Terriglobia endonuclease-domain protein: minibinder notes

The most distinctive residue of this site is a phenylalanine exposed on a loop, with an acidic residue on either side. The target is a putative restriction endonuclease domain-containing protein from Terriglobia, and the sequence used here may be only one domain of it. The binder is a 70-residue minibinder.

Target sequence: MAALPDLITVEQFRQMPDDGRAYELHHGEVVEVTRPKAKHYHLQRRLVRLLEHRLAAFGEVGMEFPYRPVPEFDFRVADVAVVAQARYGQIDPEDNLRGAPELVIEVKSPSNTNRKLRELASLSLANGGWEFWIVDIVATSVTVVHRDGSSSHFHAPQTLSLAAFGGEELPVAEIFG

Starting binder sequence: MITPSEFAARFRALNARGRPGDSEAYEELLAEGFESFPDPPADEDPSLPFEVRFNVRYLAEVRATRERRR

A model of the two together, with the target as the first chain:
Amino acid sequence: MAALPDLITVEQFRQMPDDGRAYELHHGEVVEVTRPKAKHYHLQRRLVRLLEHRLAAFGEVGMEFPYRPVPEFDFRVADVAVVAQARYGQIDPEDNLRGAPELVIEVKSPSNTNRKLRELASLSLANGGWEFWIVDIVATSVTVVHRDGSSSHFHAPQTLSLAAFGGEELPVAEIFG
Amino acid sequence: MITPSEFAARFRALNARGRPGDSEAYEELLAEGFESFPDPPADEDPSLPFEVRFNVRYLAEVRATRERRR
């Protein structure tokens, strides 16, 4: 049964036939997404390693992490996510995280433009996110978007604060190697 | 007519419930939102909390999606 006449719900999205392509659900609209190329994937793995070490007491660090920021109408996959341990442990094994991870990190790409990332940041931060990071491989920079909608920009030799998550600072240079 | 804060509170409550049959409750709330905010601006009242402003903008995305599917 459809939740609304003209919108696709996450329940309906999950019932769609598998055609081998990657999809997300954006405000009730099915959107095809691209899979990462090697450079993008390697950066994601590096971020997971760096954050797992620093945030072990806070919670789980995931790669390609699915979540439901507006549970009825949104299904998104984060490049990297950090979820508080209690919330992570409560995820129904037959479902996905409802709301957004406390930290979502997205690596910028041609298919994942600044406009799309700003929209995703707003969605995440309005639905349980504490911070949203945009990682720019070309500029070798990190933008941290805060709950109030403001942004902070970092590049080497600066460091990123992980204080909100109880972690030690992370030098930007370590992200880009 | 509902305020941005009332819409946001009710929307968050529905999102937190996640119950079967919520479609009617969502439809009713969205209809109230469409009536109350027929053309919500990209820049909203900065005195409102971010999540309240976001929920009104999200309504615009839902409206656009419904129009494309009609």
């Amino acid at each position: 049964m459809a939740a609304l006449p003209d919108l696709i719900t996450v329940e309906q999205f999950r019932q769609m036939p598998d055609d081998g392509r990657a999809y997300e659900l954006h405000h009730g609209e099915v959107v095809e997404v691209t899979r990462p190329k090697a450079k993008h994937y390697h950066l994601q793995r590096r971020l997971v390693r760096l954050l797992e070490h620093r945030l072990a007491a806070f919670g789980e660090v995931g790669m390609e992490f699915p979540y439901r920021p507006v549970p009825e109408f949104d299904f998104r996959v984060a490049d990297v996510a950090v979820v508080a341990q209690a919330r992570y442990g409560q995820i129904d094994p037959e479902d996905n995280l409802r709301g957004a991870p406390e930290l979502v990190i997205e690596v910028k790409s041609p298919s994942n433009t600044n406009r799309k990332l700003r929209e995703l940041a707003s969605l995440s931060l309005a639905n349980g996110g504490w911070e949203f990071w945009i990682v720019d491989i070309v500029a070798t920079s990190v933008t941290v978007v805060h709950r109030d909608g403001s942004s902070s920009h970092f590049h080497a030799p600066q460091t990123l604060s992980l204080a909100a998550f109880g972690g030690e600072e992370l030098p930007v240079a370590e992200i880009f190697g | 007519m509902i305020t941005p804060s009332e819409f946001a509170a009710r929307f968050r409550a529905l999102n937190a419930r996640g119950r079967p049959g919520d479609s009617e409750a969502y439809e009713e709330l969205l209809a109230e939102g469409f009536e109350s905010f027929p053309d919500p601006p990209a820049d909203e009242d900065p005195s409102l909390p971010f999540e309240v402003r976001f929920n009104v903008r999200y309504l615009a995305e839902v409206r656009a999606t419904r129009e494309r599917r009609r």

The phenylalanine is the target's Phe73, between Glu72 and Asp74. Around it lie an N-terminal loop (Leu4 to Thr9), a loop with Val70 and Pro71, His27 and Glu29, and a helix presenting Glu119, Ser122, Leu123 and Ala126. The starting binder meets this surface with three helices. Its Phe11 and Asn15 sit on helix 1, Tyr26, Glu27 and Leu30 on helix 2, and a long run from Phe50 to Arg69 on helix 3.

Both the structures and the outcomes below are computed, not measured, and whether any of these designs binds in reality is unknown. Each round compares a variant with the parent sequence, meaning the best design up to that point.

1. Round 1 combines N15I on helix 1 with R66H on helix 3. The pair is predicted to be strongly deleterious, and the parent sequence stays as it is. In the parent, Asn15 rests against the target's Pro71, while Arg66 lies along Asp6 and Leu7. The variant's interface is not predicted with confidence, so its new contacts cannot be read. One possible factor is that histidine is shorter than arginine and usually carries less positive charge beside Asp6, but the two mutations are not separated.

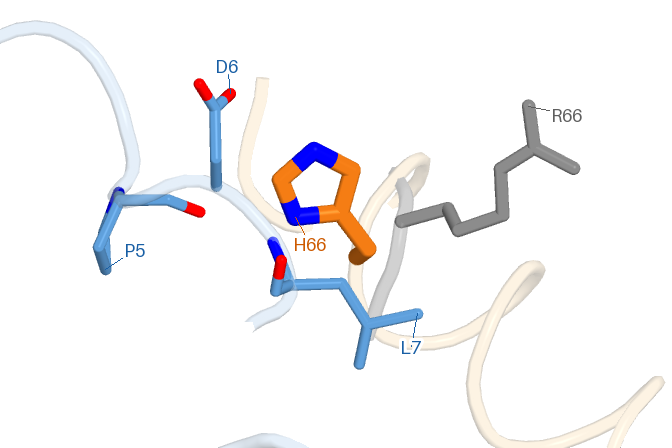
Close-up of R66H, with the old side chain in gray, the new one in orange and the target's Pro5, Asp6 and Leu7 in blue. Here and below, any dashes link polar atoms that lie close in one sampled model; the description keeps to bonds found in a majority of the models.

2. Y58R/E61S changes two helix 3 residues that face the middle of the site. Predicted affinity falls far below that of the parent sequence, which is kept. Tyr58 of the binder touches the target's His27, Val70, Asp74 and Leu123 and hydrogen-bonds to Asp74; Glu61 touches His27 but sits near the like-charged Glu119. The variant again gives no reliable interface. Arginine could in principle attract Asp74, yet it lacks the aromatic ring that tyrosine offers to Val70 and Leu123, which may be part of the cost. The share due to E61S is unknown.

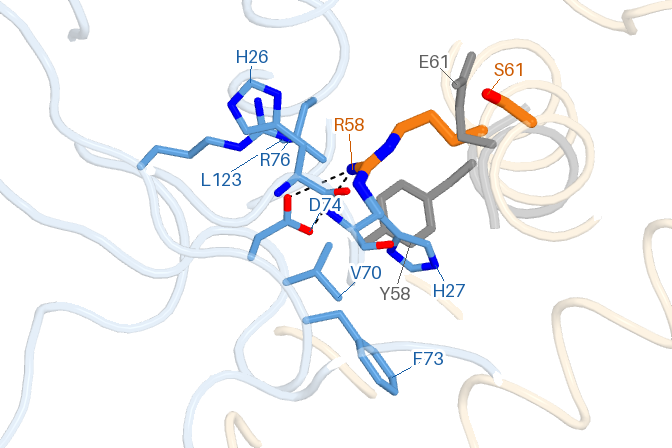
Close-up of Y58R/E61S near the target's His27, Val70, Asp74 and Leu123.

3. Round 3 returns to position 66 with a single mutation, R66F. It scores below the parent sequence and is not carried forward. Phe66 leaves the target's Asp6 and Leu7 and settles against Ala3, Leu4 and Pro5 instead. Nearby, Arg69 loses its packing on Asp6 and Thr65 gives up Leu7, although Thr65 gains a hydrogen bond to Glu29. The large aromatic ring finds nonpolar neighbors, but probably at the expense of contacts around it.

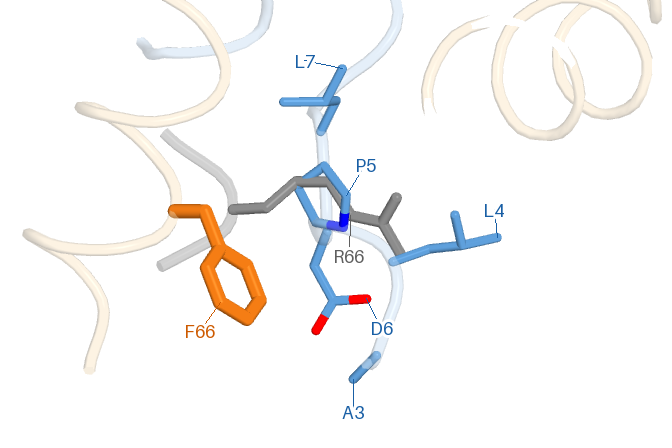
Close-up of R66F beside the target's Ala3, Leu4, Pro5, Asp6 and Leu7.

4. F54T/R66I alters two helix 3 positions at once. The combination is predicted to be beneficial and becomes the new parent sequence. Thr54 keeps the target's Ser122 and Ala126 but drops Leu123, and Ile66 keeps Leu7 but no longer packs on Asp6. Elsewhere, Asn15 gains Val70 while Phe50 loses Leu125 and Ala126. Isoleucine is nonpolar, like Leu7, and smaller than the phenylalanine of round 3, so it plausibly suits this spot. How much each mutation contributes remains open.

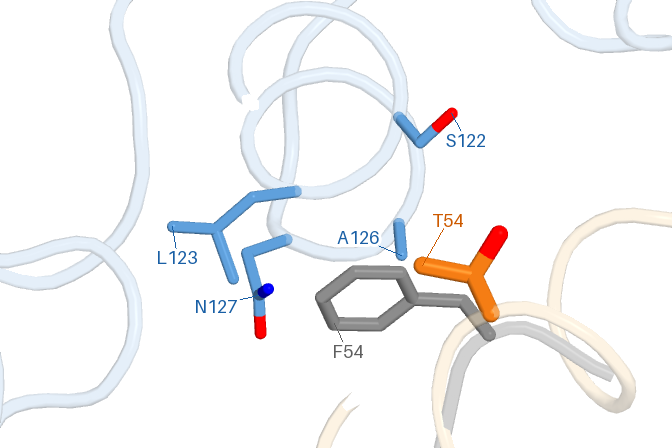
Close-up of F54T against the target's Ser122, Leu123, Ala126 and Asn127.

5. In round 5, F11I on helix 1 is paired with E51Q on helix 3. The result is predicted to be highly deleterious, so the round 4 design remains the parent sequence. Phe11 packs on the target's Val70 and Glu51 on Ala126, but the variant has no trustworthy pose in which to see what replaces them. Isoleucine keeps the nonpolar character at position 11 while losing the aromatic ring, a possible reason for the drop. E51Q also removes a negative charge, and its effect is not isolated.

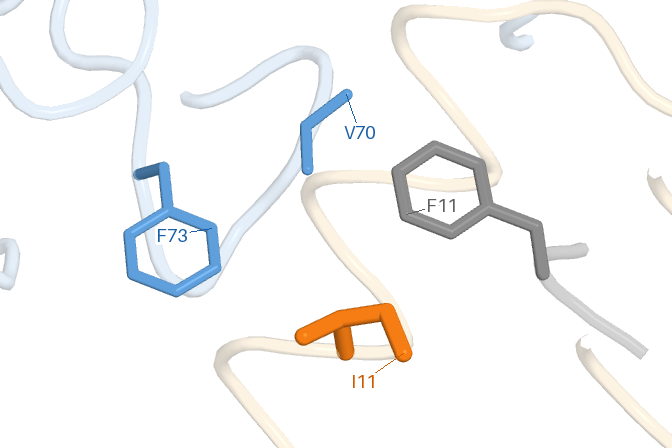
F11I laid onto the earlier design's pose, near the target's Val70 and Phe73.

6. P20Y/Y26R joins a loop mutation to one on helix 2. Again the parent sequence is kept, because the variant scores far below it. Pro20 has only marginal contact with the target's Glu11, whereas Tyr26 packs on Glu72 and Phe73. The variant's interface is too uncertain to interpret. Arginine might pair with Glu72, but it gives up tyrosine's aromatic face next to Phe73, and that loss may matter more. P20Y could also contribute.

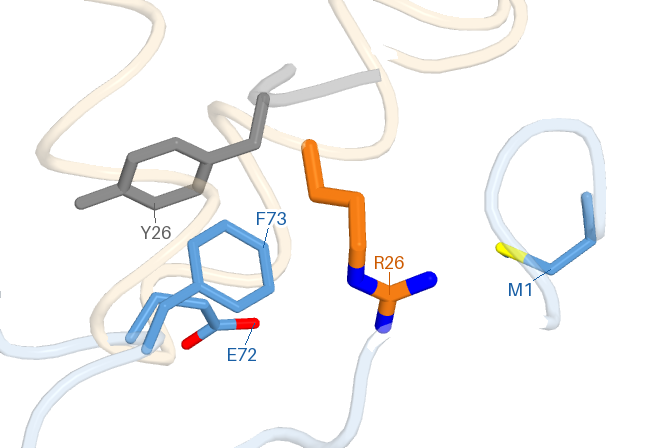
Y26R laid onto the earlier design's pose, beside the target's Met1, Glu72 and Phe73.

7. T65K is a single mutation on helix 3, and it is predicted to be severely deleterious; the parent sequence does not change. The outcome is striking because Lys65 forms a salt bridge with the target's Glu29 and also touches His27. Against that, it loses Thr65's packing on Leu7, the backbone hydrogen bond from Gly18 to Arg98 disappears, and Glu51 leaves Ala126. Ser23 gains a backbone hydrogen bond to Glu72. The contacts do not fully explain so large a fall, but an added charge pair clearly does not guarantee a better prediction.

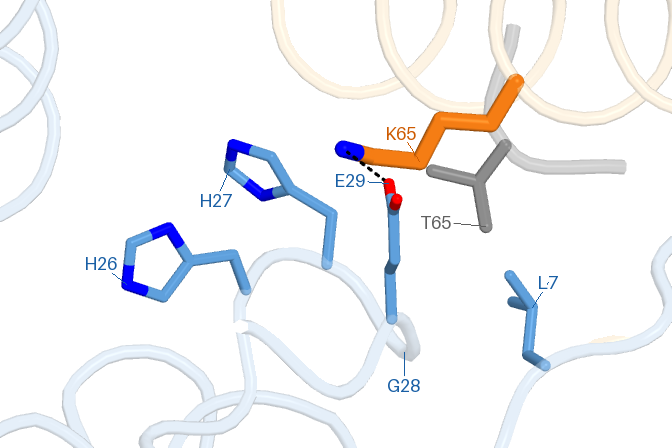
Close-up of T65K around the target's Leu7, His27 and Glu29.

8. L30F swaps one nonpolar side chain for a larger, aromatic one on helix 2. Predicted affinity rises, and the mutation joins the parent sequence. Leu30 packs on the target's Leu4; Phe30 instead packs on Leu7 and Phe73. The likely benefit is more nonpolar contact, including an aromatic partner for Phe73. Since this is the only change, the gain belongs to it.

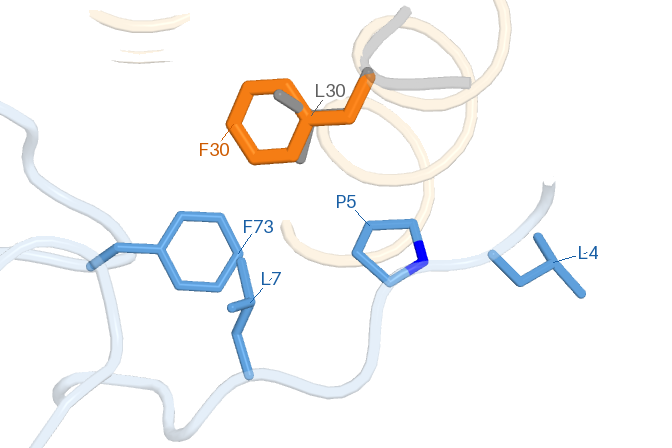
Close-up of L30F near the target's Leu4, Pro5, Leu7 and Phe73.

9. Round 9 tests A16E on helix 1 together with E27L on helix 2. The double mutant scores above the parent sequence and replaces it. Position 16 has no lasting contact with the target before or after the change. Residue 27 packs on the target's Leu4 in both cases, but leucine meets it with a nonpolar side chain where glutamate brought a charge. That better match probably helps, although A16E is not tested separately and may play a part.

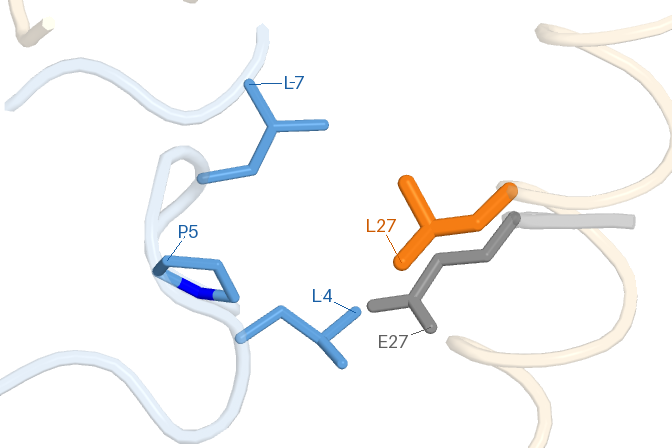
Close-up of E27L against the target's Leu4, Pro5 and Leu7.

10. E44P, in a loop, is combined with T54F, which restores the starting residue at position 54. This variant is predicted to be deleterious, and the parent sequence stays. Residue 44 does not hold on to the target in either form. Phe54 keeps Ser122 and Ala126 and regains Leu123, so the contact list looks fuller even as the score drops. The bulk of phenylalanine may be poorly accommodated here, but this pair alone cannot show which mutation is responsible.

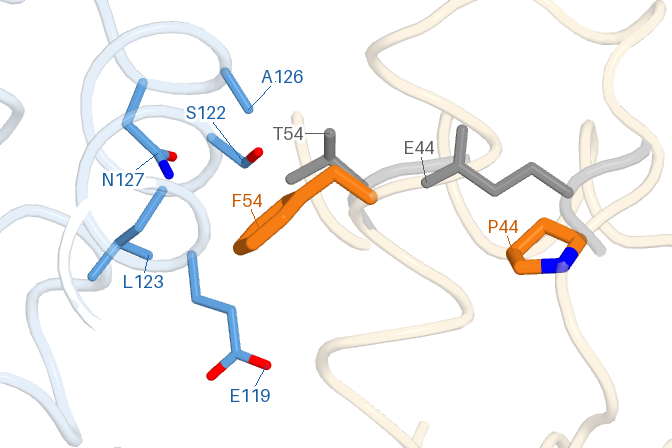
Close-up of T54F/E44P, with the target's Ser122, Leu123 and Ala126 near position 54.

11. E51D shortens an acidic side chain on helix 3. It is predicted to be neutral, and the parent sequence is retained. Glu51 only grazes the target's Ala126, and Asp51 has no stable contact at all. With so little to lose, a small effect is unsurprising.

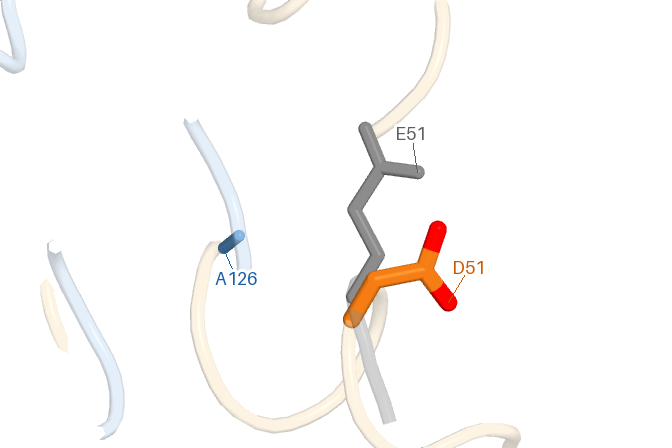
Close-up of E51D near the target's Ala126.

12. F11W/E61D changes one aromatic residue for another on helix 1 and shortens an acid on helix 3. The variant scores below the parent sequence, which is kept. Trp11 still packs on the target's Val70 and Asp61 still touches His27; the proximity of like charges at Glu119 is no longer seen. Asn15, however, loses Val70. The larger tryptophan may disturb its neighbor, but the pair leaves the cause unresolved.

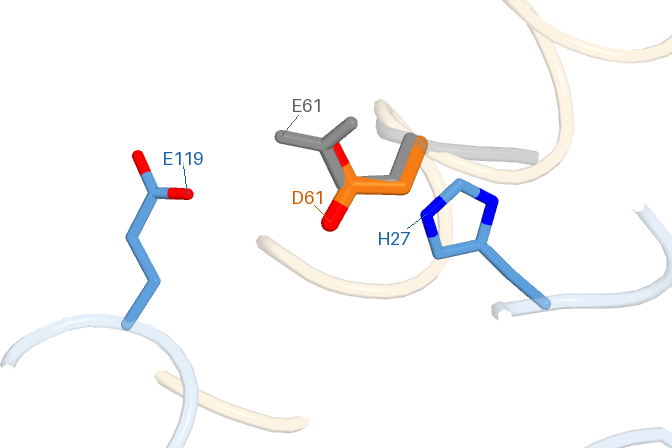
Close-up of E61D between the target's His27 and Glu119.

13. Round 13 takes E44P on its own. The prediction is neutral, with no change to the parent sequence. Neither glutamate nor proline at this loop position makes a lasting contact with the target. Set beside round 10, this suggests that T54F accounts for most of the loss there.

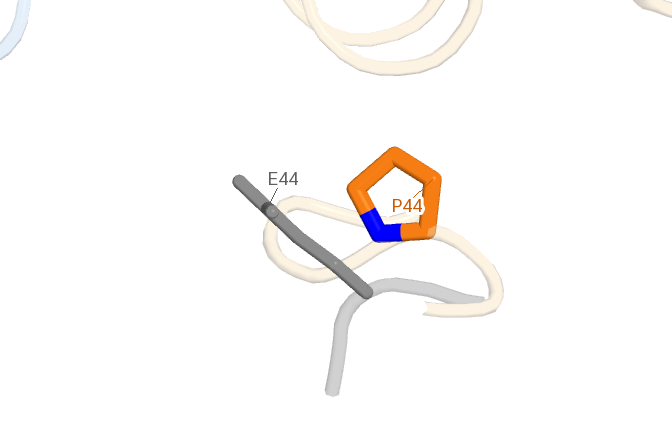
Close-up of E44P, where no target residue is near enough to be drawn.

14. G18L/L27F pairs a loop mutation with a larger nonpolar residue on helix 2. Its score is about level with the parent sequence, so neither mutation is adopted. Leu18 loses Gly18's backbone hydrogen bond to the target's Arg98. Phe27 moves from Leu4 to Phe73. Asn15 loses Val70, while Phe50 gains Ala126, Asn55 a hydrogen bond to Asn127, and Thr65 one to the backbone of His27. Gains and losses seem to balance, though opposing effects of the two mutations could be hidden.

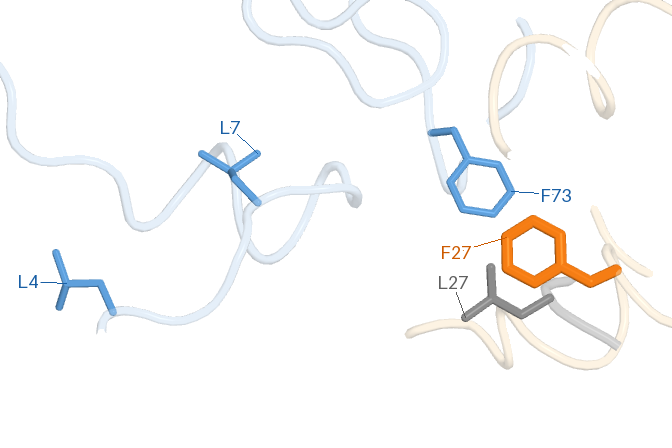
Close-up of L27F near the target's Leu4, Leu7 and Phe73.

15. With R53Q/R69W, helix 3 loses two positive charges. Predicted affinity is essentially unchanged, and the parent sequence remains. Arg53 barely reaches the target's Asp148, and Gln53 has no steady contact. Arg69 packs on Asp6 and its side chain hydrogen-bonds to that residue's backbone; Trp69 makes only slight contact there. The contacts lost at position 69 would suggest a penalty, and those listed do not explain why none appears.

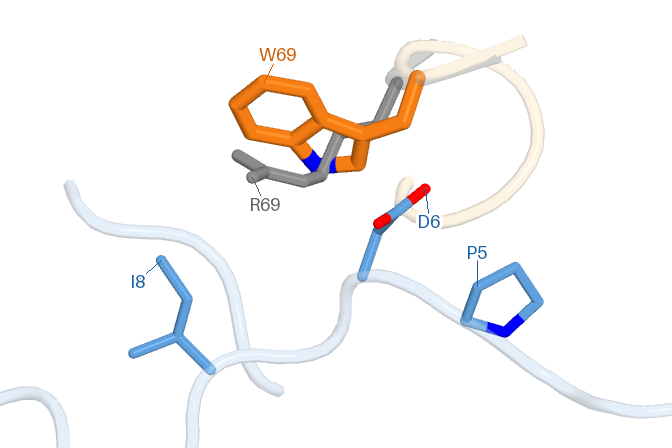
Close-up of R69W beside the target's Pro5, Asp6 and Ile8.

16. P41K puts a positive charge in a binder loop. The mutation is predicted to be neutral and is not carried forward. Position 41 lacks a stable target contact with either residue, which fits the flat result.

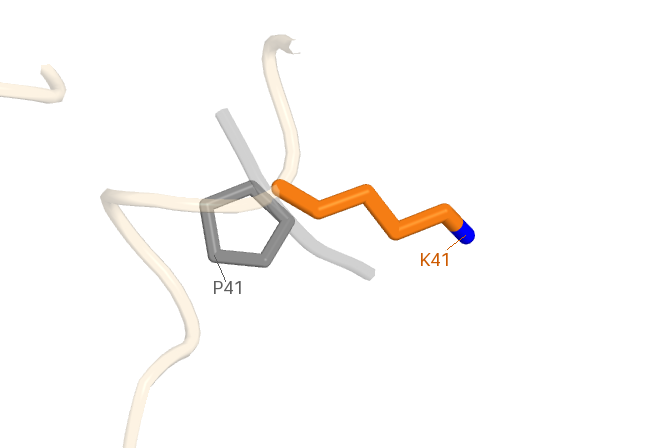
Close-up of P41K, with no target residue near enough to be drawn.

17. N15L/L27F combines a nonpolar replacement on helix 1 with the helix 2 mutation already seen in round 14. It scores below the parent sequence, which is retained. Leu15 keeps the target's Val70 but loses Pro71. Phe27 touches Leu4, Leu7 and Phe73, Ile66 gains Leu4, and Arg12 gains hydrogen bonds to Asn127 and to the backbone of Ala126. Those additions do not bring a better score. Because L27F is tolerated alongside G18L, N15L is the likelier burden, but that is not proved.

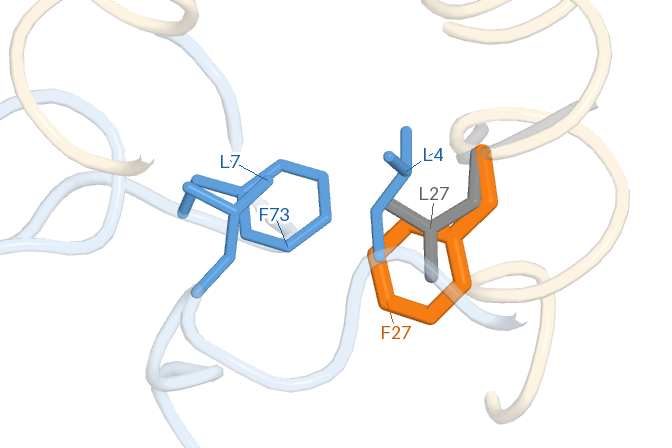
Close-up of L27F, with the target's Leu4, Leu7 and Phe73 around it.

18. Y26F removes only the hydroxyl group from the helix 2 tyrosine. The outcome is neutral, and the parent sequence is unchanged. Phe26 keeps the target's Glu72 and Phe73 but loses Val70. The retained aromatic ring is a likely reason that the change is tolerated.

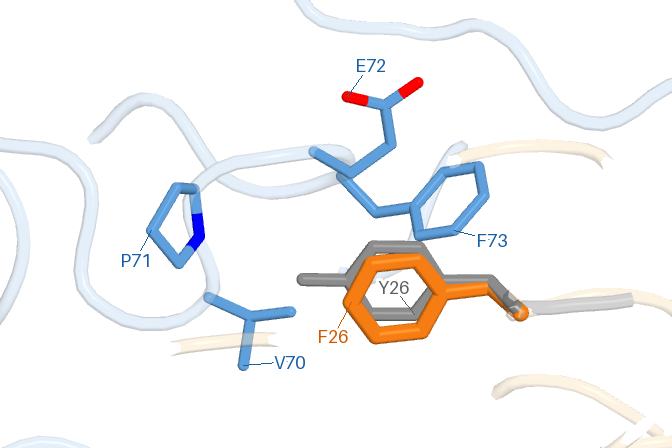
Close-up of Y26F near the target's Val70, Pro71, Glu72 and Phe73.

The overall best is therefore the design from round 9, carrying A16E/E27L/L30F/F54T/R66I. It is predicted to be far better than the starting binder, with a confidently modelled interface.

Final binder sequence: MITPSEFAARFRALNERGRPGDSEAYLELFAEGFESFPDPPADEDPSLPFEVRTNVRYLAEVRATIERRR

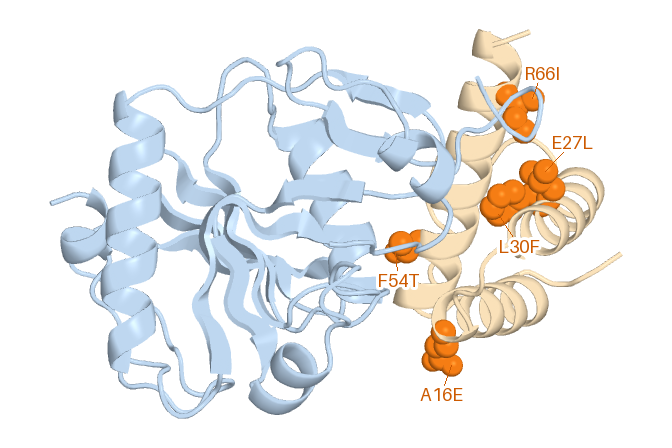
The whole final complex, with the target in pale blue, the binder in pale orange and the side chains that differ from the start as orange spheres.

What this target wants from a binder

The predictions favor a nonpolar helix 2 facing the target's N-terminal loop and Phe73. Phenylalanine at position 30 is the clearest single improvement. Leucine at 27 suits Leu4, with the caution that it arrives together with A16E, and phenylalanine there brings no demonstrated gain. Position 26 appears to need an aromatic ring: phenylalanine does as well as tyrosine, while arginine appears only in a pair that scores far lower.

On helix 1, phenylalanine at 11 against Val70 and asparagine at 15 against Val70 and Pro71 are the safest choices. Every replacement tried at either position belongs to a losing pair, so the individual penalties are uncertain.

On helix 3, the predictions favor keeping Tyr58, which contacts His27, Val70, Asp74 and Leu123, and Glu61 beside His27, though their replacements are also tested only in pairs. Threonine is the better choice at 65, where lysine fails despite its salt bridge to Glu29. Threonine also looks preferable to phenylalanine at 54. At 66, a mid-sized nonpolar side chain such as isoleucine seems to suit Leu7 better than phenylalanine does, with the reservation that it comes in alongside F54T.

Positions 41, 44 and 51 tolerate the single mutations tried and offer little leverage. The main things to avoid are trading a central aromatic residue for a charged one, and assuming that an extra salt bridge or a longer contact list means stronger predicted binding.